# Tuning a nanobody interface against YqfC

The starting design is a 124-residue nanobody that sits against the strands of sporulation protein YqfC from Heliobacteriaceae, using all three CDR loops. The structures and binding outcomes here are all predictions, with no experimental measurements behind them.

Target sequence: MAWERGKQRLQKALAGFLEMPKDVLLDYPKITMIGNVQLVLENHRGIVEYADERIRVGITGGQLEIIGEQLVLRTILPEELVVEGRIRQLNYFK

Starting nanobody: QVQLVESVGGLVQPGDSLRLSCAASGPTTKPIVTAWFRQVPGKEREFVSHILVTGDTKYADSVEGRFTISRDSAKRTVYLQMNTLAPEDTAAYYCAATFGYFGDDLGEEDYSSWGQGTLVTVSS

Backbone model:
């Protein structure tokens, strides 16, 4: 009984993974960088904080923190942010 | 936390120009949107103009073409250049700012910092 239940759970987990819709994967933030001078963030959950040396953005699962110098938000769209400046560090929180 | 202080308004003649400024002080976090609103006594406060951190601007129909919003980031100051003023522009003018951004539509309730207001009177 326990062995058969374990096998069924494993088979169910594998079937669930193979059936995962691509939409779920597209909910995660997508970061594209050109060197350390431009960052494009897709699938964001809004801007939490904006300062010269730090930008914090909501994302699925937490926040993304961008640390650097002379950071500016060039583009703010519902689905896309563009950050320019001298980017030193990216941190994920939560 | 961040405080906004409008410049002194004034009494002007129809056709005159006047520039208002809105200076930020306190913590150095930058506003995502800074806006001007105005209120004629006895009426609801109305949107005048806003400027996004990106530089994008928007104007109410009643002022487009006559008013210009701009920003000097080094001075932490936003300006409203008001040209071709008319008696119907008489109002208390308020600057306001938001430091977060979570959507496209911004109402008065989305602004967390407000100036004290400054009176502009255009004689009739």
């Amino acid at each position: 009984m326990a062995w058969e239940r374990g096998k069924q759970r494993l088979q169910k987990a594998l079937a669930g993974f193979l059936e995962m819709p691509k939409d779920v994967l597209l909910d995660y933030p997508k970061i594209t960088m050109i060197g350390n001078v431009q960052l494009v963030l897709e699938n964001h959950r809004g801007i939490v904080e904006y300062a010269d040396e730090r930008i914090r953005v909501g994302i699925t699962g937490g926040q993304l923190e961008i640390i650097g110098e002379q950071l500016v938000l060039r583009t703010i769209l519902p689905e896309e942010l563009v950050v320019e400046g001298r980017i030193r560090q990216l941190n994920y929180f939560k | 936390q961040v405080q906004l202080v409008e410049s002194v308004g004034g009494l002007v003649q129809p056709g005159d120009s006047l520039r208002l400024s809105c200076a930020a002080s306190g913590p150095t976090t930058k506003p995502i949107v800074t806006a001007w609103f105005r209120q004629v006594p006895g009426k609801e406060r109305e949107f005048v103009s806003h400027i996004l951190v990106t530089g994008d601007t928007k104007y109410a129909d009643s002022v487009e073409g006559r008013f210009t919003i701009s920003r000097d980031s080094a001075k932490r100051t936003v300006y409203l250049q008001m040209n071709t003023l008319a008696p119907e522009d008489t109002a208390a003018y308020y600057c306001a700012a938001t430091f977060g951004y979570f959507g496209d539509d911004l109402g008065e309730e989305d602004y967390s910092s407000w100036g004290q207001g400054t009176l502009v009177t255009v004689s009739s």

Numbering is sequential along each chain and follows no antibody scheme. Backbone hydrogen bonds join binder Lys30 to target Tyr50 and binder Tyr101 to target Ile47. Lys30 also forms a salt bridge with target Asp52, while binder Ile32, Val53 and Thr54 cover a largely hydrophobic patch. Each round mutates the baseline, meaning the best nanobody so far.

## CDR1 and CDR3 along the target strand

Round 1 tries Thr29Ser, where the threonine rests against target Glu49. Introduced into the baseline, it produces no net change in predicted binding and is not kept. Serine only grazes target Glu49 and Tyr50, so the lost methyl group probably contributes little.

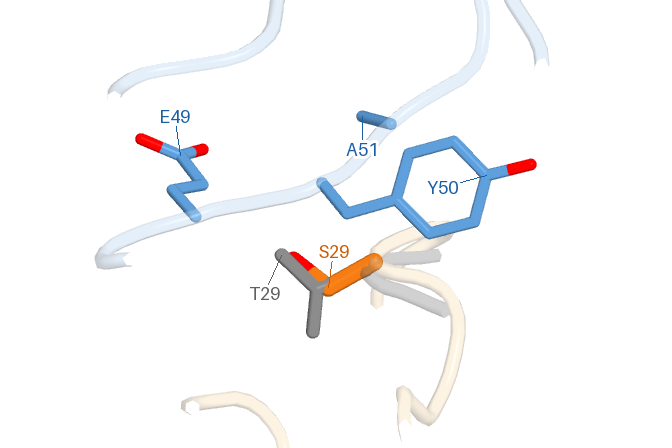
Thr29Ser beside target Glu49, Tyr50 and Ala51, with the old side chain gray, the new one orange and target residues blue. Here and below, any dashes link polar atoms that lie close in one sampled model; only those that persist from model to model count as bonds in the text.

Round 2 makes Ile32Val, shortening a side chain that touches target Ile47 and Tyr50. The computed affinity roughly equals that of the baseline, and isoleucine stays. Valine loses Tyr50 but retains Ile47, which appears to be enough.

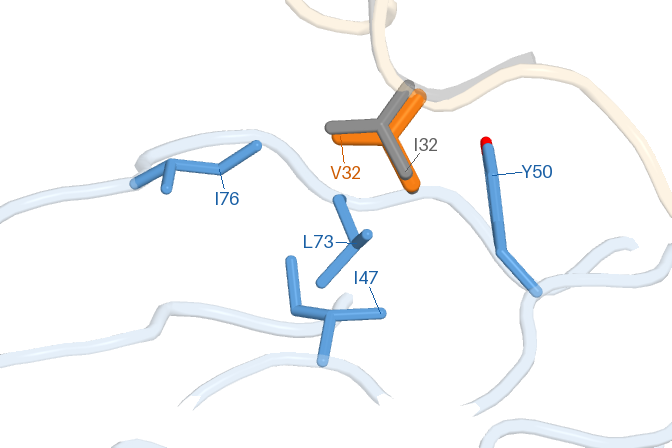
Ile32Val among target Ile47, Tyr50, Leu73 and Ile76.

Round 3 tests Phe102Trp, at a ring lying on target Gly46 and Ile47. The variant is expected to bind about as well as the baseline, which stands. Tryptophan contacts target Gly46 and Val48, apparently an even trade.

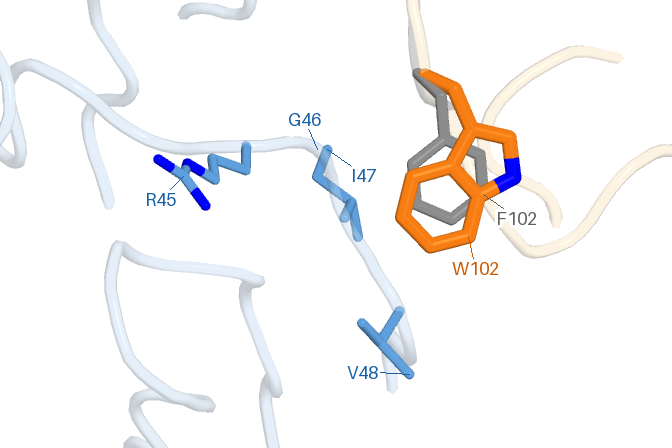
Phe102Trp next to target Arg45, Gly46, Ile47 and Val48.

Round 4 combines Thr29Tyr/Tyr101Pro. Thr29 touches target Glu49, and Tyr101 supplements its backbone bond by packing against target Ile47 and Ile76. The predicted effect is much weaker binding, so both are dropped. The model finds no reliable placement for this binder. Proline lacks both a backbone NH and an aromatic ring, making it a plausible culprit, but the bulkier residue at 29 could also contribute.

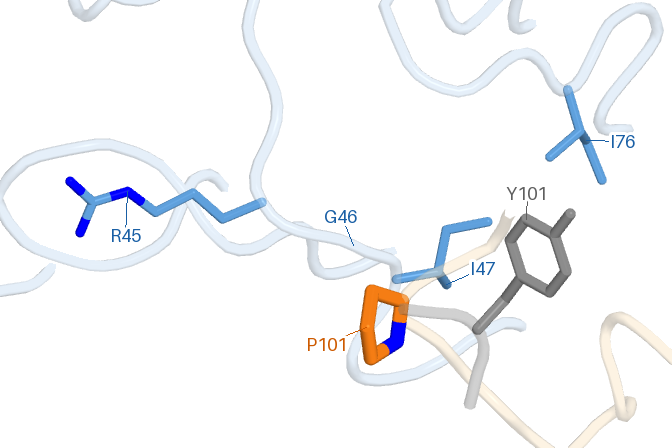
Tyr101Pro with target Arg45, Gly46, Ile47 and Ile76.

## The hydrophobic patch and its rim

Round 5 brings Ile32Phe/Thr54Gln. Ile32 meets target Ile47 and Tyr50, and Thr54 meets target Thr75 and Ile76. The pair produces a large loss in predicted binding and is discarded. There is no trustworthy pose to inspect, though either larger side chain might crowd the patch.

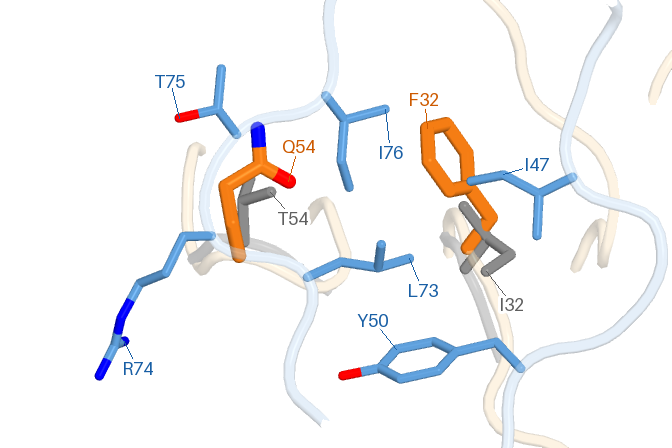
Ile32Phe/Thr54Gln facing target Ile47, Tyr50 and Leu73 through Ile76.

Round 6 tries Ile32Trp/Gly100Ile, replacing the same isoleucine and a glycine that just brushes target Ile47. The modelled affinity trails the baseline's by a wide margin, and neither is kept. The docking is again uncertain. Excess bulk at 32 would fit both this round and the previous one, although neither isolates it.

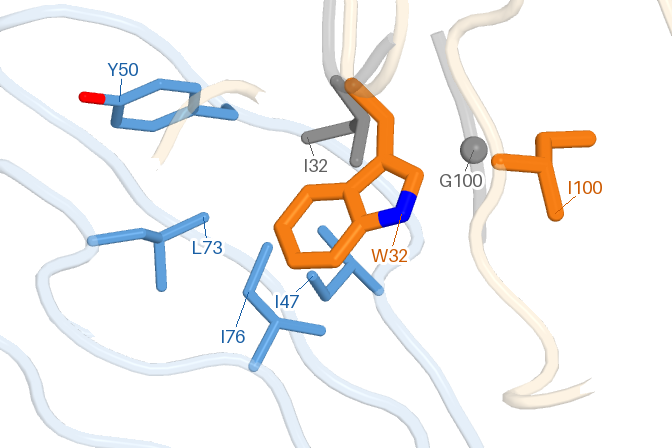
Ile32Trp/Gly100Ile laid onto the earlier design's pose, with target Ile47, Tyr50, Leu73 and Ile76.

Round 7 introduces Thr29Ser/Phe99Leu/Gly100Val. Thr29 leans on target Glu49, while Phe99 and Gly100 skim target Val48 and Ile47, respectively. This variant is expected to bind more tightly, and it becomes the baseline. Val100 now packs against target Val48, Ser29 and Leu99 make only light contact, and Tyr101 loses its packing against target Ile47. The new hydrophobic contact is an attractive explanation, since Thr29Ser alone is neutral, but its effect cannot be separated from that of Phe99Leu.

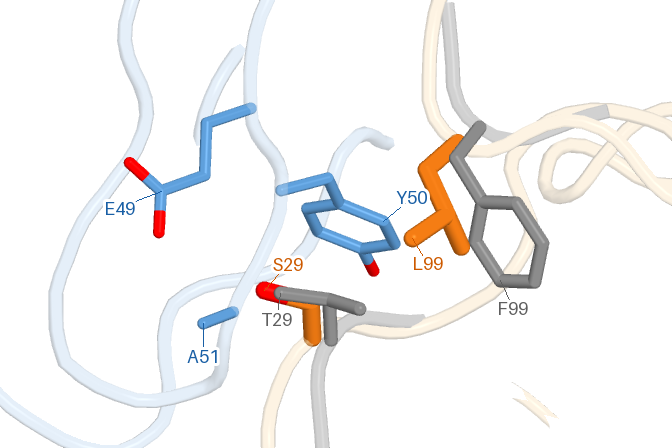
Thr29Ser/Phe99Leu near target Glu49, Tyr50 and Ala51.

Round 8 tests Ile32Leu/Val53Leu/Tyr101Asp. Ile32 contacts target Ile47 and Tyr50, Val53 contacts target Tyr50 and Leu73, and Tyr101 rests on target Ile76 while keeping its backbone bond. Predicted binding gets much weaker, so the baseline holds. No dependable pose emerges. Reshaping two aliphatic side chains may spoil the fit, and aspartate would put a charge near a greasy surface.

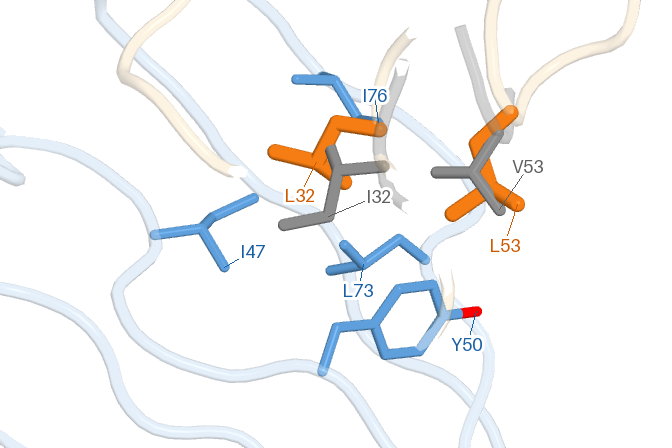
Ile32Leu/Val53Leu against target Ile47, Tyr50, Leu73 and Ile76.

Round 9 makes Thr54Val, where the threonine now touches target Arg74, Thr75 and Ile76. It produces a gain in predicted binding and is carried forward. Valine keeps those contacts and adds target Leu73. Exchanging a hydroxyl for a methyl preserves the branched shape and probably suits the nonpolar neighbors better.

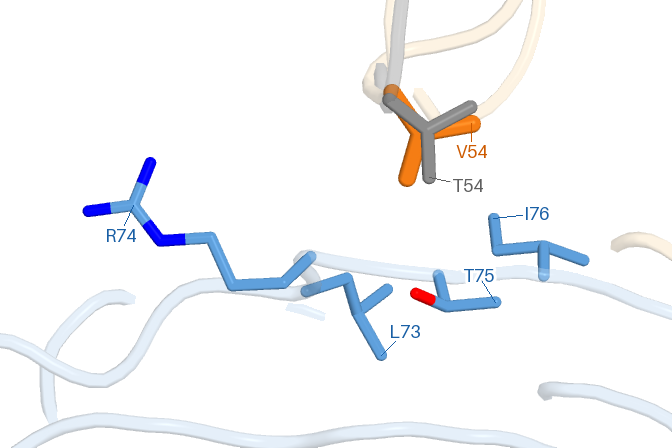
Thr54Val alongside target Leu73, Arg74, Thr75 and Ile76.

Round 10 pairs Ser29Asn/Leu99Phe. Ser29 lightly touches target Glu49, Tyr50 and Ala51, and Leu99 grazes target Val48 and Glu49. The computed affinity falls far below the baseline's, and the pair is rejected. Both new residues make the same faint contacts as before. Elsewhere, Tyr101 regains packing with target Ile47 and Lys30 loses it with target Ala51. These small shifts do not explain so large a drop.

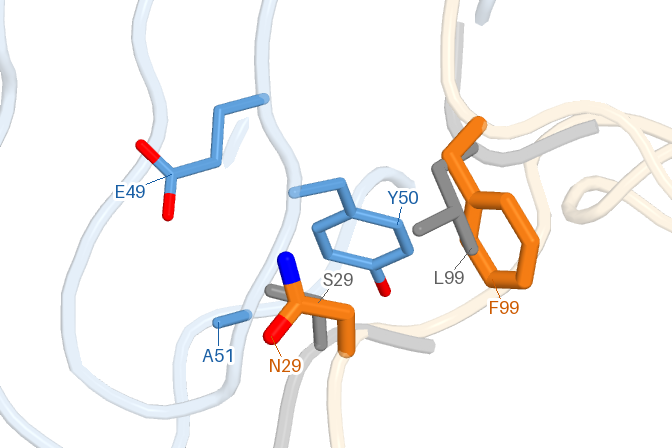
Ser29Asn/Leu99Phe near target Glu49, Tyr50 and Ala51, with the old binder laid onto the new pose.

Round 11 tries Val54Glu, at the valine covering target Leu73 through Ile76. The variant is predicted to bind far less tightly, so valine stays. The model cannot settle on a pose. A longer, charged side chain presumably fits this patch poorly, even with target Arg74 nearby.

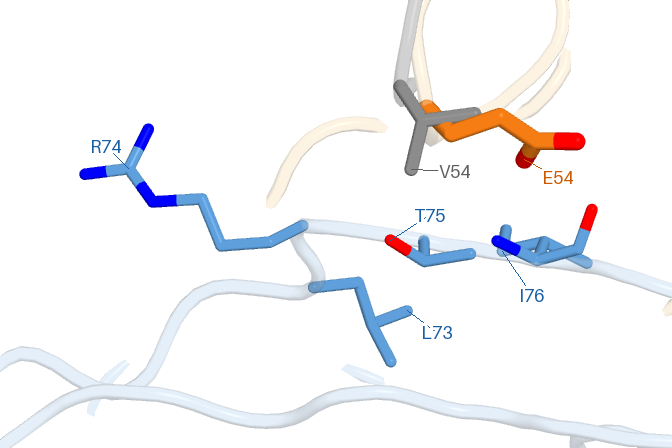
Val54Glu laid onto the earlier design's pose, beside target Leu73 through Ile76.

## The acidic loop and the CDR2 contact

Round 12 combines Thr28Lys/Asp104Pro. Thr28 brushes target Tyr50 and Ala51, while Asp104 has no persistent target contact. The predicted effect is stronger binding, and both mutations join the baseline. Lys28 extends its light contacts to target Asp52 and Glu53, and Pro104 remains off the interface. Lys30 gains packing with target Asp52 and a hydrogen bond to the backbone of target Leu71, while Tyr101 again packs against target Ile47. Positive charge near the acidic loop may help, as may a stiffer CDR3, but neither is tested alone.

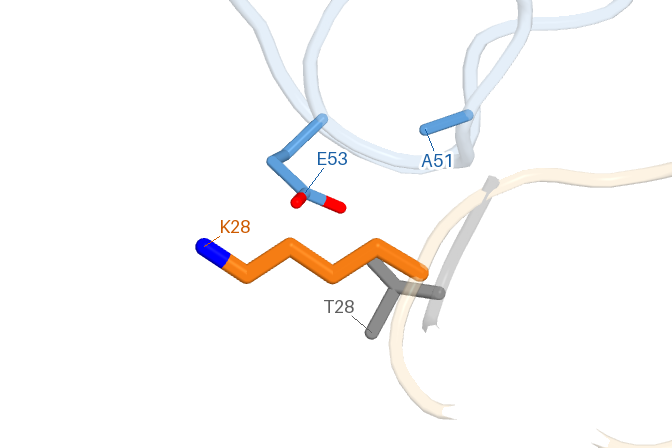
Thr28Lys near target Ala51 and Glu53.

Round 13 introduces Thr34Ile/Val54Thr/Gly103Asn. Of the old residues, only Val54 steadily touches the target, at Leu73 through Ile76. The set produces a loss in modelled binding and is dropped. Ile34 and Asn103 make no lasting contact, Thr54 misses target Leu73, and Lys30 gives up its newly gained contacts. Ser29 adds a hydrogen bond to target Glu49, which apparently does not compensate.

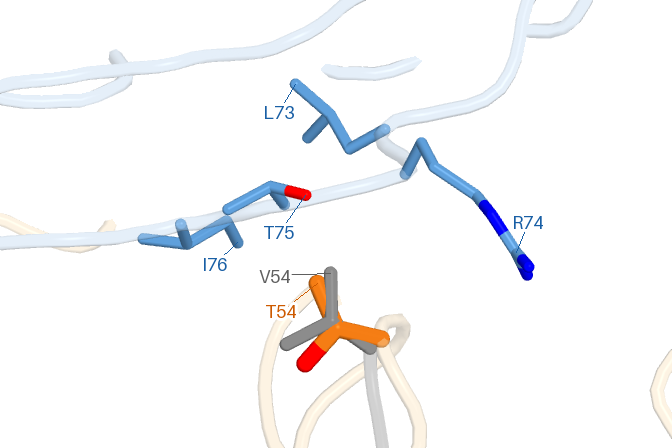
Val54Thr, from the triple mutant, with target Leu73 through Ile76.

Round 14 applies Val54Thr alone to that same contact. Its predicted affinity trails the baseline's, so valine remains. Contact with target Leu73 disappears again, as do Lys30's packing with target Asp52 and its bond to target Leu71. This mutation is thus sufficient for a predicted loss, supporting a preference for a nonpolar residue at 54.

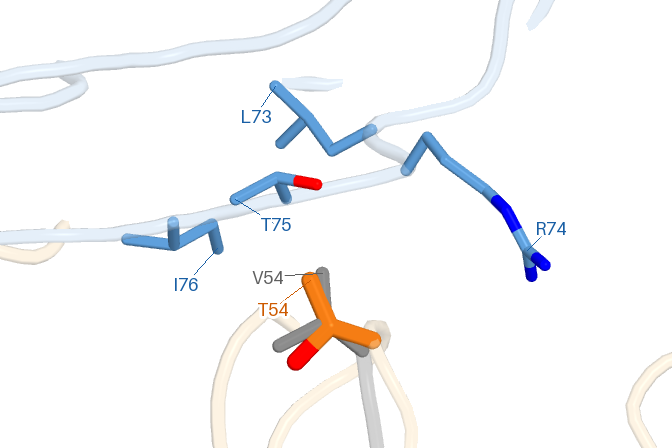
Val54Thr alone beside target Leu73 through Ile76.

Round 15 tests Val54Leu on the same stretch of target. The variant is expected to bind much less tightly and is set aside. Leucine touches target Arg74, Thr75 and Ile76 but misses Leu73. Ser29 bonds to target Glu49, while Lys30 loses its packing with target Ala51 and Asp52 and its bond to Leu71. Hydrophobicity alone seems insufficient, and the longer side chain may shift how the binder sits.

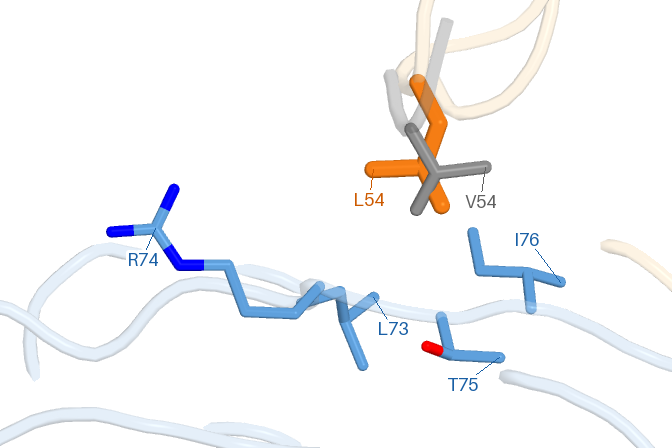
Val54Leu facing target Leu73 through Ile76.

Round 16 makes Lys30His. The lysine lies against target Tyr50, Ala51 and Asp52, bonds to the Tyr50 and Leu71 backbones, and forms the salt bridge. Predicted binding gets neither clearly stronger nor weaker, and lysine is retained. Histidine keeps the Tyr50 backbone bond and hydrogen bonds to Asp52, but loses Leu71. Ser29 gains a bond to target Glu49, and binder Val53 loses its packing with target Leu73. The salt bridge therefore looks replaceable by other polar contacts.

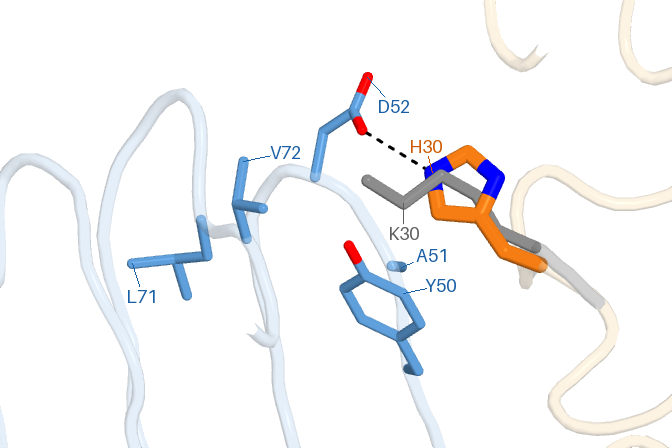
Lys30His among target Tyr50, Ala51, Asp52, Leu71 and Val72.

## The whole interface

The best design comes from round 12 and carries Thr28Lys/Thr29Ser/Thr54Val/Phe99Leu/Gly100Val/Asp104Pro. It is predicted to bind far better than the start, with a confidently modelled interface.

Final nanobody: QVQLVESVGGLVQPGDSLRLSCAASGPKSKPIVTAWFRQVPGKEREFVSHILVVGDTKYADSVEGRFTISRDSAKRTVYLQMNTLAPEDTAAYYCAATLVYFGPDLGEEDYSSWGQGTLVTVSS

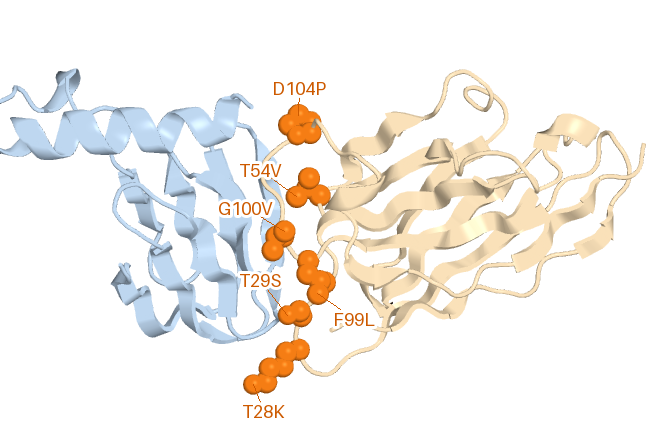
The final complex, with the target pale blue, the binder pale orange and side chains that differ from the start as orange spheres.

The predictions favor a binder that holds target Tyr50 and Ile47 through backbone bonds from positions 30 and 101, with compact hydrophobic side chains alongside: isoleucine or valine at 32, and valine at 53 and 54. The evidence is clearest at 54, where valine beats threonine and far outperforms leucine and glutamate. Position 30 accepts lysine or histidine opposite target Asp52, and 102 accepts phenylalanine or tryptophan. Ser29, Leu99 and Val100 are favored as a group, as are Lys28 and Pro104.

The predictions argue against polar or longer side chains at 54. Aromatics at 32, leucine at 32 and 53, proline or aspartate at 101, and Asn29 with Phe99 also look risky, though those warnings rest on combined mutations.